# Designing a nanobody against a Eubacteriales DUF7253 protein

The target was a DUF7253 domain-containing protein from Eubacteriales.

Target sequence: MGKWFGKVGYGITKEVEPGVYVPEIVEQEHYGDITTSRRRYQTSSNINDELVLSNTISILANPFMTENYSNIRYVEIIGTKWKVTEIEPQYPRFILTTGGVYNGDTPGTTD

Starting nanobody, numbered sequentially along the chain: QLQLVESGGGLVQPGGSLRLSCEASGFISDDDADYWYRQAPGKQRELVAFIDPDGETGYADSVKGRFTISRDNAKNTVYLQMNSLRPEDTAIYYCAKLSDIGGRFIFYWGKGTPVTVSS

Predicted complex (target, then binder):
Amino acid sequence: MGKWFGKVGYGITKEVEPGVYVPEIVEQEHYGDITTSRRRYQTSSNINDELVLSNTISILANPFMTENYSNIRYVEIIGTKWKVTEIEPQYPRFILTTGGVYNGDTPGTTD
Amino acid sequence: QLQLVESGGGLVQPGGSLRLSCEASGFISDDDADYWYRQAPGKQRELVAFIDPDGETGYADSVKGRFTISRDNAKNTVYLQMNSLRPEDTAIYYCAKLSDIGGRFIFYWGKGTPVTVSS
């Protein structure tokens, strides 16, 4: 278990015209705890394992996340943005499980 | 109805200490998470410290080693001991409590207590 303070990216949908919705990425900083889980699949006689990297992040609820947790897209861990594949409210925390690297929109890409 | 009232704020010199209290009344659960936030003029409200239901605590980097959150469930009171105060700690301090109502997380806020650190 390790203390974590970092960014969570949210896809907030805005209606820009009637019936027309545009996602906007909003980042917020959060406090939590991180546990990295690694699952190995050994597929042959060699030692070449398929490593599935998964982080579990227990984020302390704050007002923004309480209202927006269903919109979470990614969590940033040591400079890398990871897709969030599961989100489970477990009072007083939200438990996030990561998957692969996130390659979508981020704030500050105004060009 | 849950109400939170802060006290213990005031004017203090740099390097001084204050102890803030947050007394809860109304419907109260021993299993709630408790928080201290602060808001300086012209700035957004920011987390200072928290204590979860299991008693695990955490602090903003700007206050680590100087501030201590604690809770006395028998008195329904949450404390913030603030030591080695600096002018940048000047803010209105708010306590907050998170409740779980039917699977919904709901924040309750106190009215705030002002703290001024100035010589």

All structures and outcomes described here were computed predictions, not experimental measurements.

## Step 1: F105I

The first replacement, F105I, changed the binder's CDR3 residue Phe105, which lay against target Ala61, Thr66, Pro89, Tyr91, Pro92 and Phe94. With F105I, the binder was expected to bind far less tightly, so the starting design was retained.

The variant could not be placed reliably on the target. A short, branched isoleucine probably fitted poorly on the broad patch that the ring had covered.

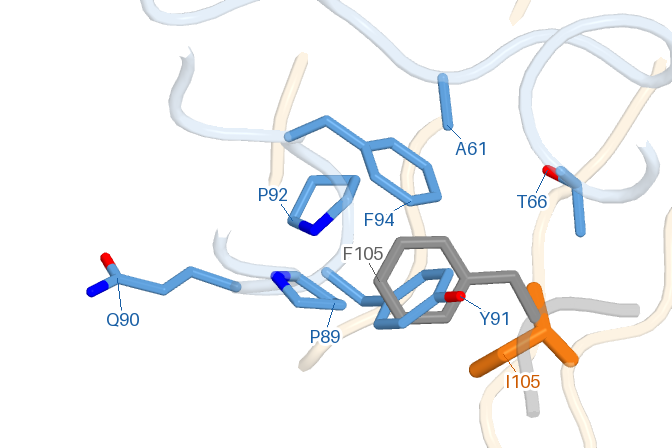
F105I is shown with the old side chain in gray, the new one in orange, and target residues including Ala61, Tyr91 and Phe94 in blue. The close-ups each come from a single predicted structure, whose polar contacts are dashed; the text follows the consensus of the predictions, so the two can differ.

## Step 2: Y59S

Y59S removed the ring of CDR2 residue Tyr59, which only grazed target Tyr31. Predicted affinity stayed about level, and the replacement was not kept.

Ser59 was just as peripheral, suggesting that the ring had contributed little to the interface.

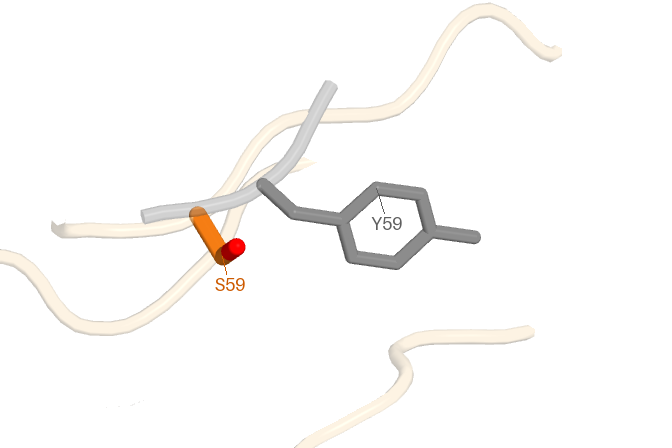
Y59S is shown with no target residue near enough to be drawn.

## Step 3: F107M

F107M replaced Phe107, a CDR3 residue resting on target Ala61, Asn62 and Pro63. This variant was predicted to be a much weaker binder than the starting design and was discarded.

No dependable binding arrangement emerged. Methionine is hydrophobic but flexible, and it may have been a poor substitute for a flat, rigid ring where the target's loop met a helix.

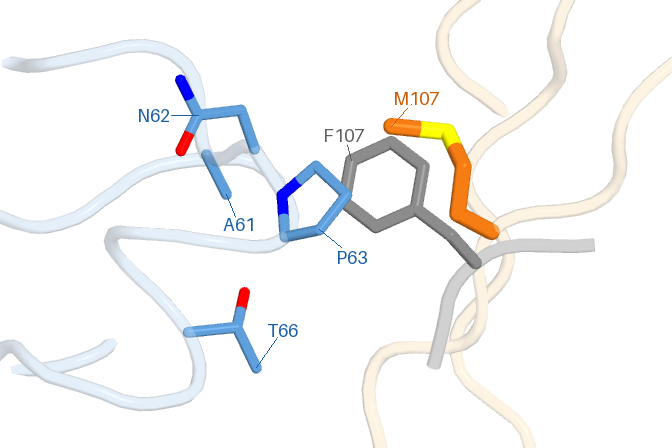
F107M is shown beside target Ala61, Asn62, Pro63 and Thr66.

## Step 4: L98R

L98R altered CDR3 residue Leu98, which packed against target Tyr91 and Pro92 and hydrogen-bonded to Tyr91 through its own backbone. According to the model, L98R likely diminished binding severely, so leucine stayed.

The modelled complex was too uncertain for its contacts to be read. A long, charged side chain was probably hard to accommodate against those two target rings.

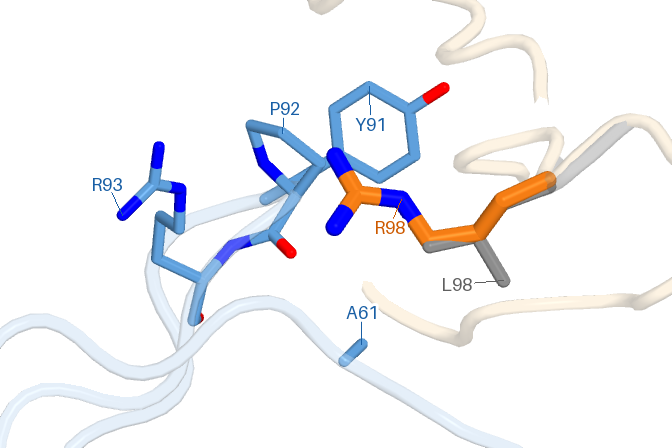
L98R is laid onto the earlier design's pose, beside target Ala61, Tyr91, Pro92 and Arg93.

## Step 5: D100P

D100P put proline in place of CDR3 residue Asp100, which leaned on target Tyr91. The variant was computed to bind about as strongly as the starting design and was not adopted.

Pro100 leaned on the same tyrosine, so this contact apparently did not require a negative charge.

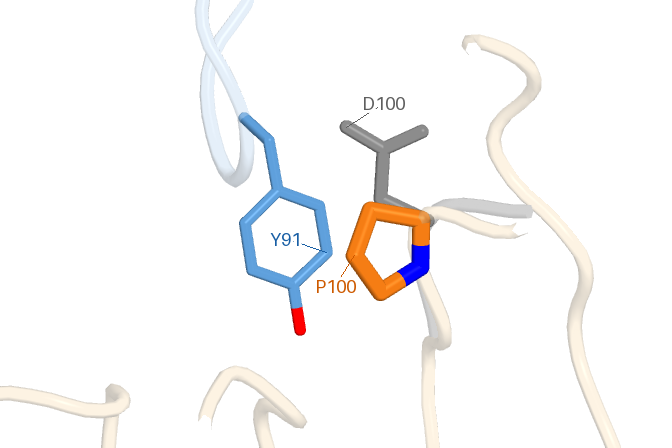
D100P is shown next to target Tyr91.

## Step 6: S99R

S99R lengthened CDR3 residue Ser99, which made only glancing contact with target Tyr91. Predicted affinity increased relative to the starting design, and this variant became the best design so far.

Arg99 also scarcely reached Tyr91, so the contacts did not explain the gain.

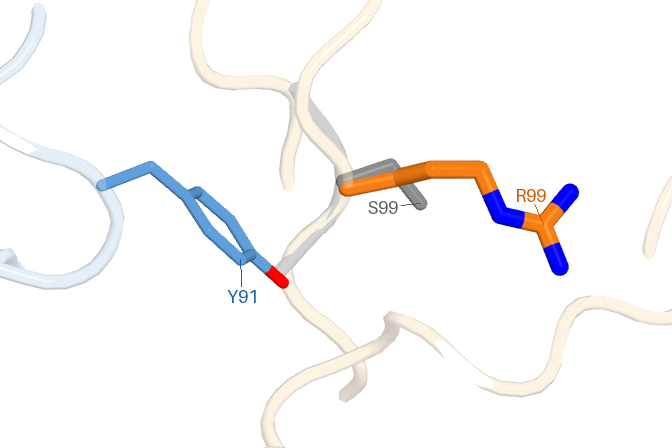
S99R is shown with target Tyr91.

## Step 7: F107L

On the design carrying Arg99, F107L exchanged the ring lying over target Ala61, Asn62 and Pro63 for leucine. With this replacement, the binder was expected to bind much less tightly, and Phe107 remained.

The model found no trustworthy placement for the variant. As with methionine, hydrophobic character alone seemed insufficient, which pointed to the ring's shape.

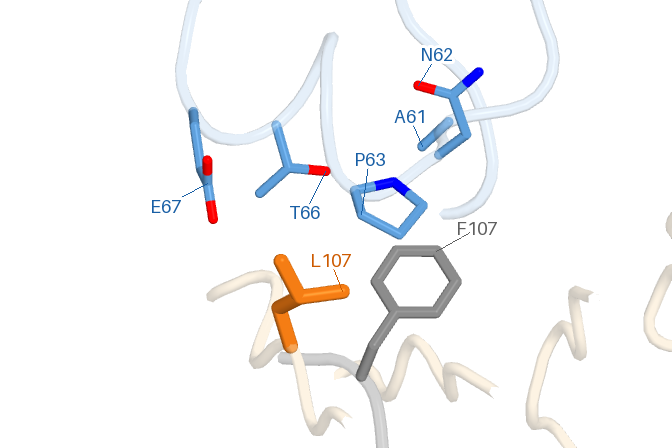
F107L is shown among target Ala61, Asn62, Pro63, Thr66 and Glu67.

## Step 8: D52A

D52A trimmed CDR2 residue Asp52, which just brushed target Pro92. The affinity prediction came back essentially flat, leaving the best design so far unchanged.

Ala52 likewise only brushed Pro92, while binder Trp109 picked up a contact with target Pro63 that had also appeared in the starting model. Removing the charge alone seemed to offer little.

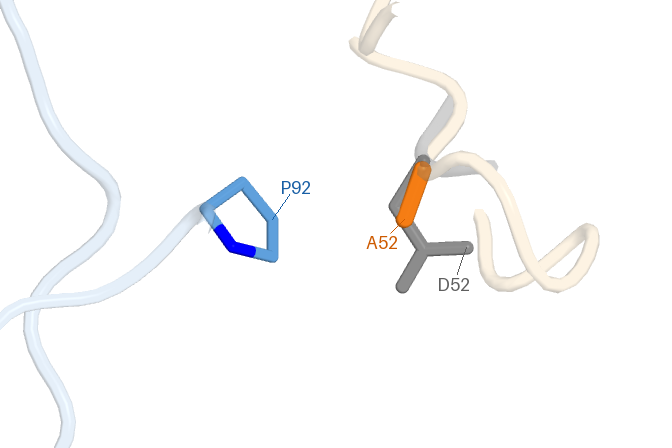
D52A is shown near target Pro92.

## Step 9: F107H

F107H substituted a smaller, more polar ring for Phe107, which covered target Ala61, Asn62 and Pro63. The variant was modelled as a weaker binder than the best design so far and was set aside.

His107 kept Asn62 and Pro63, lost Ala61, and both touched and hydrogen-bonded to target Thr66. Binder Phe50 also gained contact with target Tyr31. The penalty was milder than for methionine or leucine, perhaps because histidine preserved a flat aromatic face.

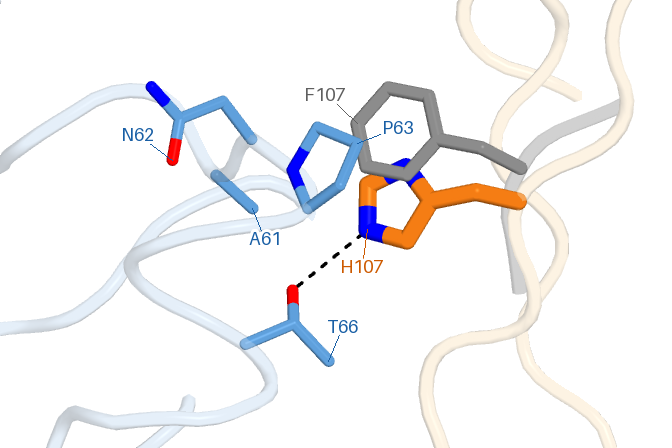
F107H is shown with target Ala61, Asn62, Pro63 and Thr66.

## Step 10: F105W

F105W enlarged binder Phe105, which at this stage contacted target Ala61, Thr66, Pro89, Tyr91 and Phe94. The model indicated that F105W likely enhanced binding, and S99R+F105W became the best design so far.

Trp105 retained those partners and added target Gln90, Pro92 and Arg93. Its larger ring system probably covered this stretch of strand and loop more completely.

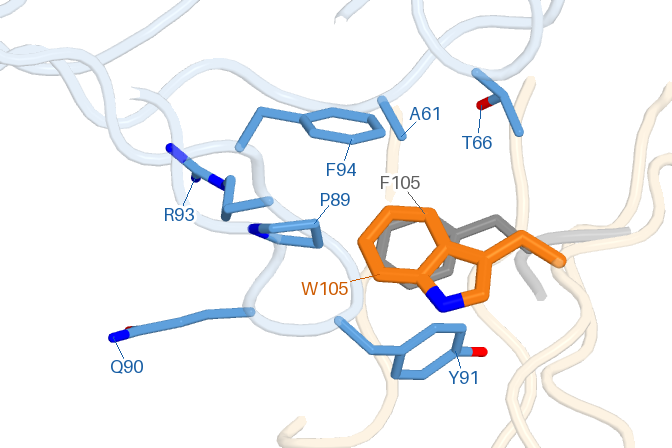
F105W is shown against target residues including Pro89, Gln90, Tyr91, Arg93 and Phe94.

## Step 11: F107I

F107I placed isoleucine where binder Phe107 met target Ala61, Asn62 and Pro63. The variant was computed to bind far less strongly than the best design so far and was dropped.

Ile107 held on to Pro63 but traded Ala61 and Asn62 for target Thr66 and Glu67. Binder Trp105 also lost contact with target Arg93. The new contacts apparently could not make up for the missing ring.

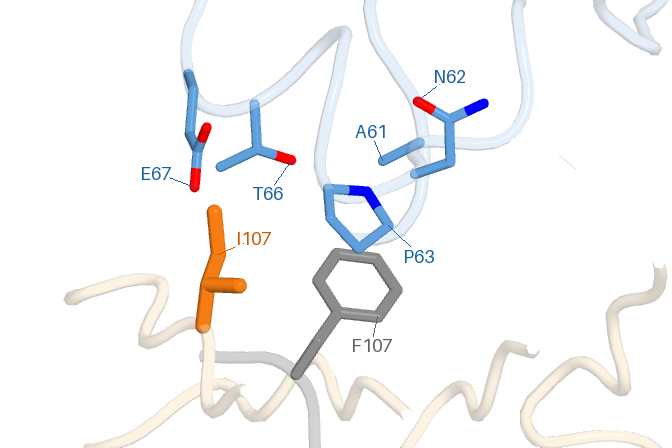
F107I is shown beside target Ala61, Asn62, Pro63, Thr66 and Glu67.

## Step 12: W105E

W105E introduced an acid in place of binder Trp105, which spanned target Ala61, Thr66 and Pro89 through Phe94. Predicted affinity decreased sharply against the best design so far, so tryptophan was kept.

No reliable complex was obtained. Burying a carboxylate on this largely nonpolar patch would probably have carried a heavy cost in lost hydration.

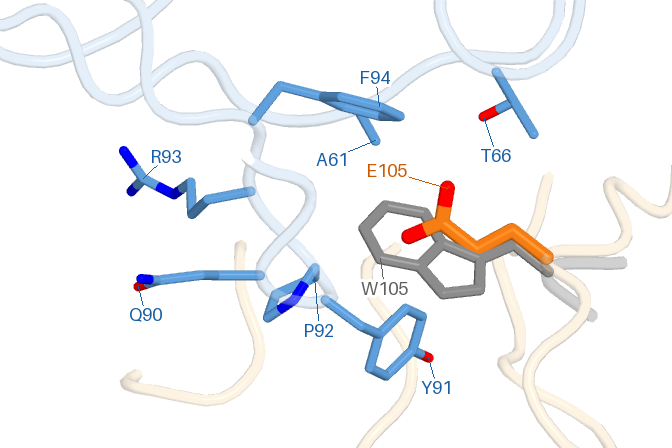
W105E is shown with target residues including Tyr91, Pro92, Arg93 and Phe94.

## Step 13: F50W

F50W widened the ring of CDR2 residue Phe50, which sat on target Leu60. With F50W, the binder was expected to bind more tightly, making F50W+S99R+F105W the best design so far.

Trp50 sat on the same leucine. A broader ring may have covered it better, although no new partner accounted for the gain.

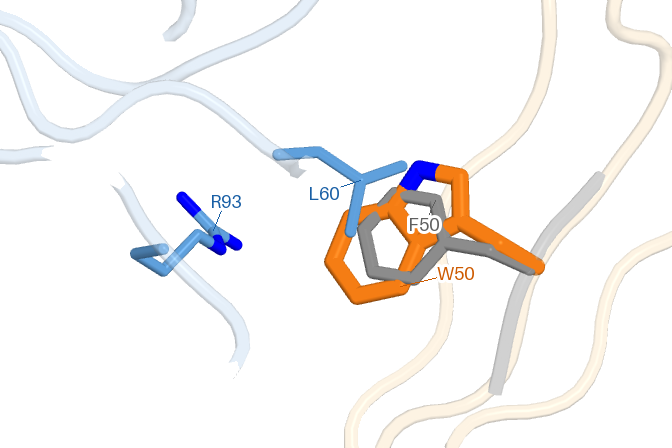
F50W is shown beside target Leu60 and Arg93.

## Step 14: F107I

F107I was tried on the design containing Trp50, where Phe107 touched target Asn62 and Pro63. Computed affinity fell steeply, and phenylalanine stayed.

Ile107 again contacted target Pro63, Thr66 and Glu67. Binder Trp109 gained contact with Pro63, but the backbone of binder Ala33 lost its hydrogen bond to target Tyr91. The preference for a ring at position 107 thus appeared to hold in both backgrounds.

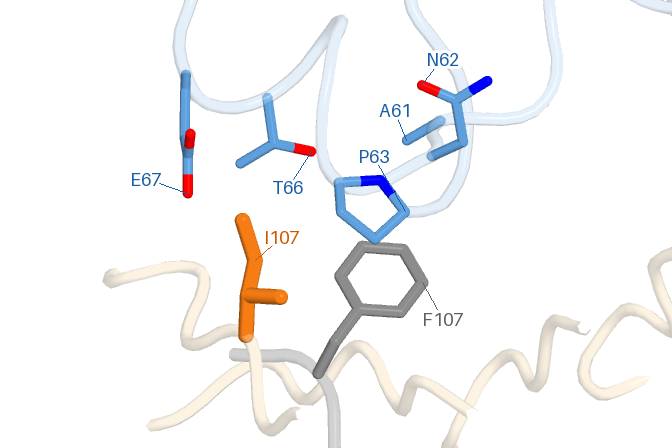
F107I is shown amid target Ala61, Asn62, Pro63, Thr66 and Glu67.

## Step 15: D52L

D52L swapped binder Asp52, still hardly touching target Pro92, for leucine. The variant was predicted to be a stronger binder, and F50W+D52L+S99R+F105W became the best design so far.

Leu52 packed against target Leu60 and Pro92, and binder Glu56 formed a salt bridge with target Arg93. Since alanine had removed the charge without benefit in an earlier background, the gain plausibly depended on leucine's longer hydrophobic reach.

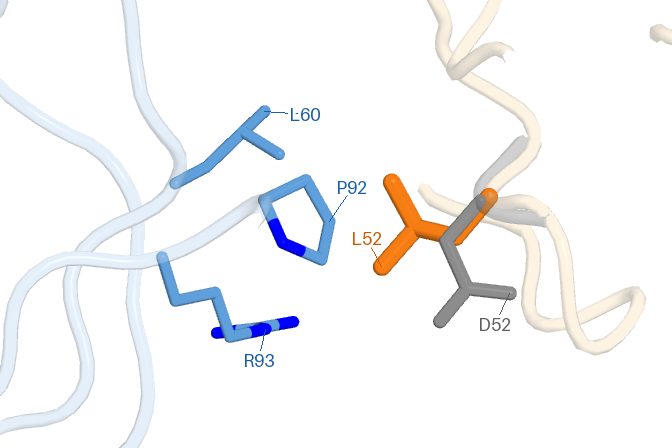
D52L is shown with target Leu60, Pro92 and Arg93.

## Step 16: W105Q

W105Q put a neutral amide in place of binder Trp105, which then lay across target Ala61 and Pro89 through Phe94. By the model's account, W105Q likely had little effect on binding, and it was not carried forward.

Gln105 contacted target Tyr91, Pro92 and Phe94 and hydrogen-bonded to the backbone of Arg93. Binder Pro53 gained contact with target Tyr91, as did binder Phe107 with target Ala61 and Thr66. These additions may have offset the lost ring. Unlike glutamate, glutamine can donate a hydrogen bond and has no charge to bury, though the two were tried in different backgrounds.

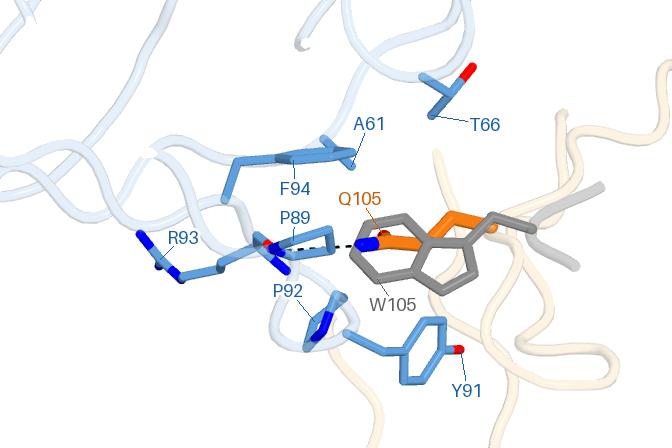
W105Q is shown among target residues including Tyr91, Pro92, Arg93 and Phe94.

## Step 17: D100N

D100N neutralized binder Asp100, which rested against target Tyr91. The variant was modelled as binding about as strongly as the best design so far, so aspartate remained.

Asn100 preserved the contact. Together with the proline result, this suggested a tolerant position.

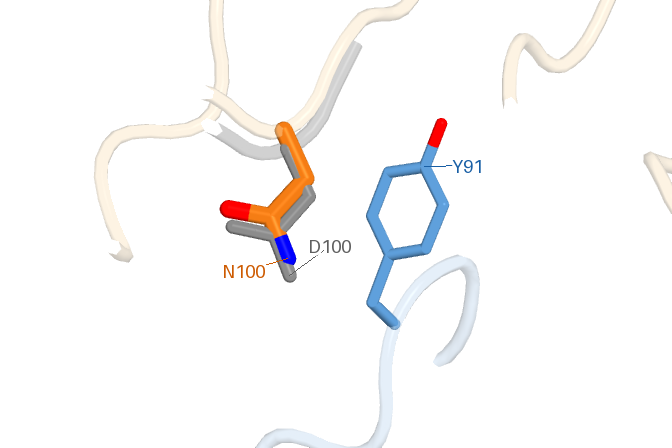
D100N is shown beside target Tyr91.

## Step 18: D32F

D32F placed a ring at CDR1 residue Asp32, which only skimmed target Tyr91. Predicted affinity was roughly maintained, and the replacement was not kept.

Phe32 remained marginal, although binder Ala33 gained contact with target Pro92 and binder Trp109 with target Pro63. Added bulk probably achieved little because it hardly reached the target.

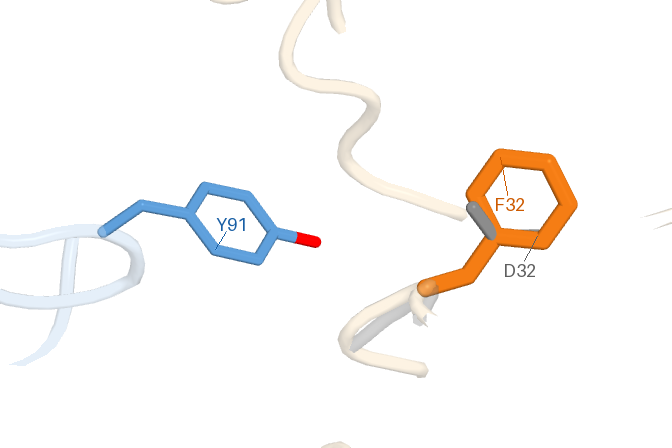
D32F is shown near target Tyr91.

## The final design and what the target wants

The best design overall was F50W+D52L+S99R+F105W. It was predicted to bind far better than the starting nanobody, with a confidently modelled interface.

Final sequence: QLQLVESGGGLVQPGGSLRLSCEASGFISDDDADYWYRQAPGKQRELVAWILPDGETGYADSVKGRFTISRDNAKNTVYLQMNSLRPEDTAIYYCAKLRDIGGRWIFYWGKGTPVTVSS

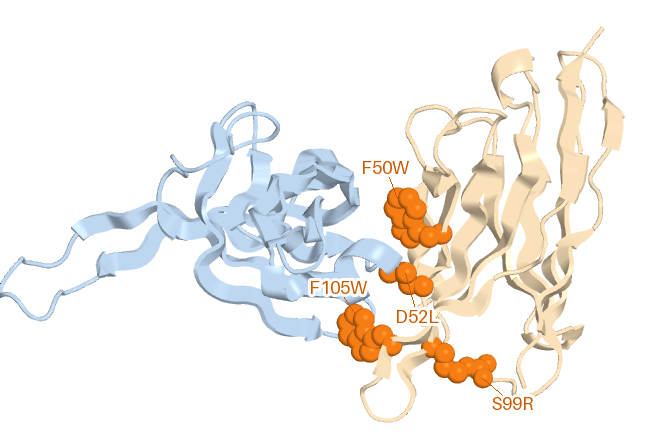
The final complex is shown with the target in pale blue, the binder in pale orange, and side chains that differ from the start as orange spheres.

The predictions favored aromatic and hydrophobic coverage of two target stretches, Leu60 to Pro63 and Pro89 to Phe94. In the binder's CDR3, they preferred phenylalanine at 107 to every alternative tried, and leucine to arginine at 98. Position 105 did well with a broad tryptophan, although a hydrogen-bonding glutamine served about equally in the final background. In CDR2, they favored Trp50 over target Leu60, with Leu52 reaching both Leu60 and Pro92. Binder Arg99 helped for reasons the contacts left open.

In the final model, the backbones of binder Asp31, Ala33 and Leu98 hydrogen-bonded to target Tyr91, and binder Tyr35 bonded to the backbone of target Ala61. Binder Leu47 and Trp50 met target Tyr31, while binder Glu56 paired with target Arg93 despite lying near the like-charged target Asp33. No step isolated these interactions.

The predictions argued against aliphatic side chains or histidine at binder position 107, isoleucine or glutamate at 105, and arginine at 98. They were largely indifferent to the replacements tried at 32, 59 and 100.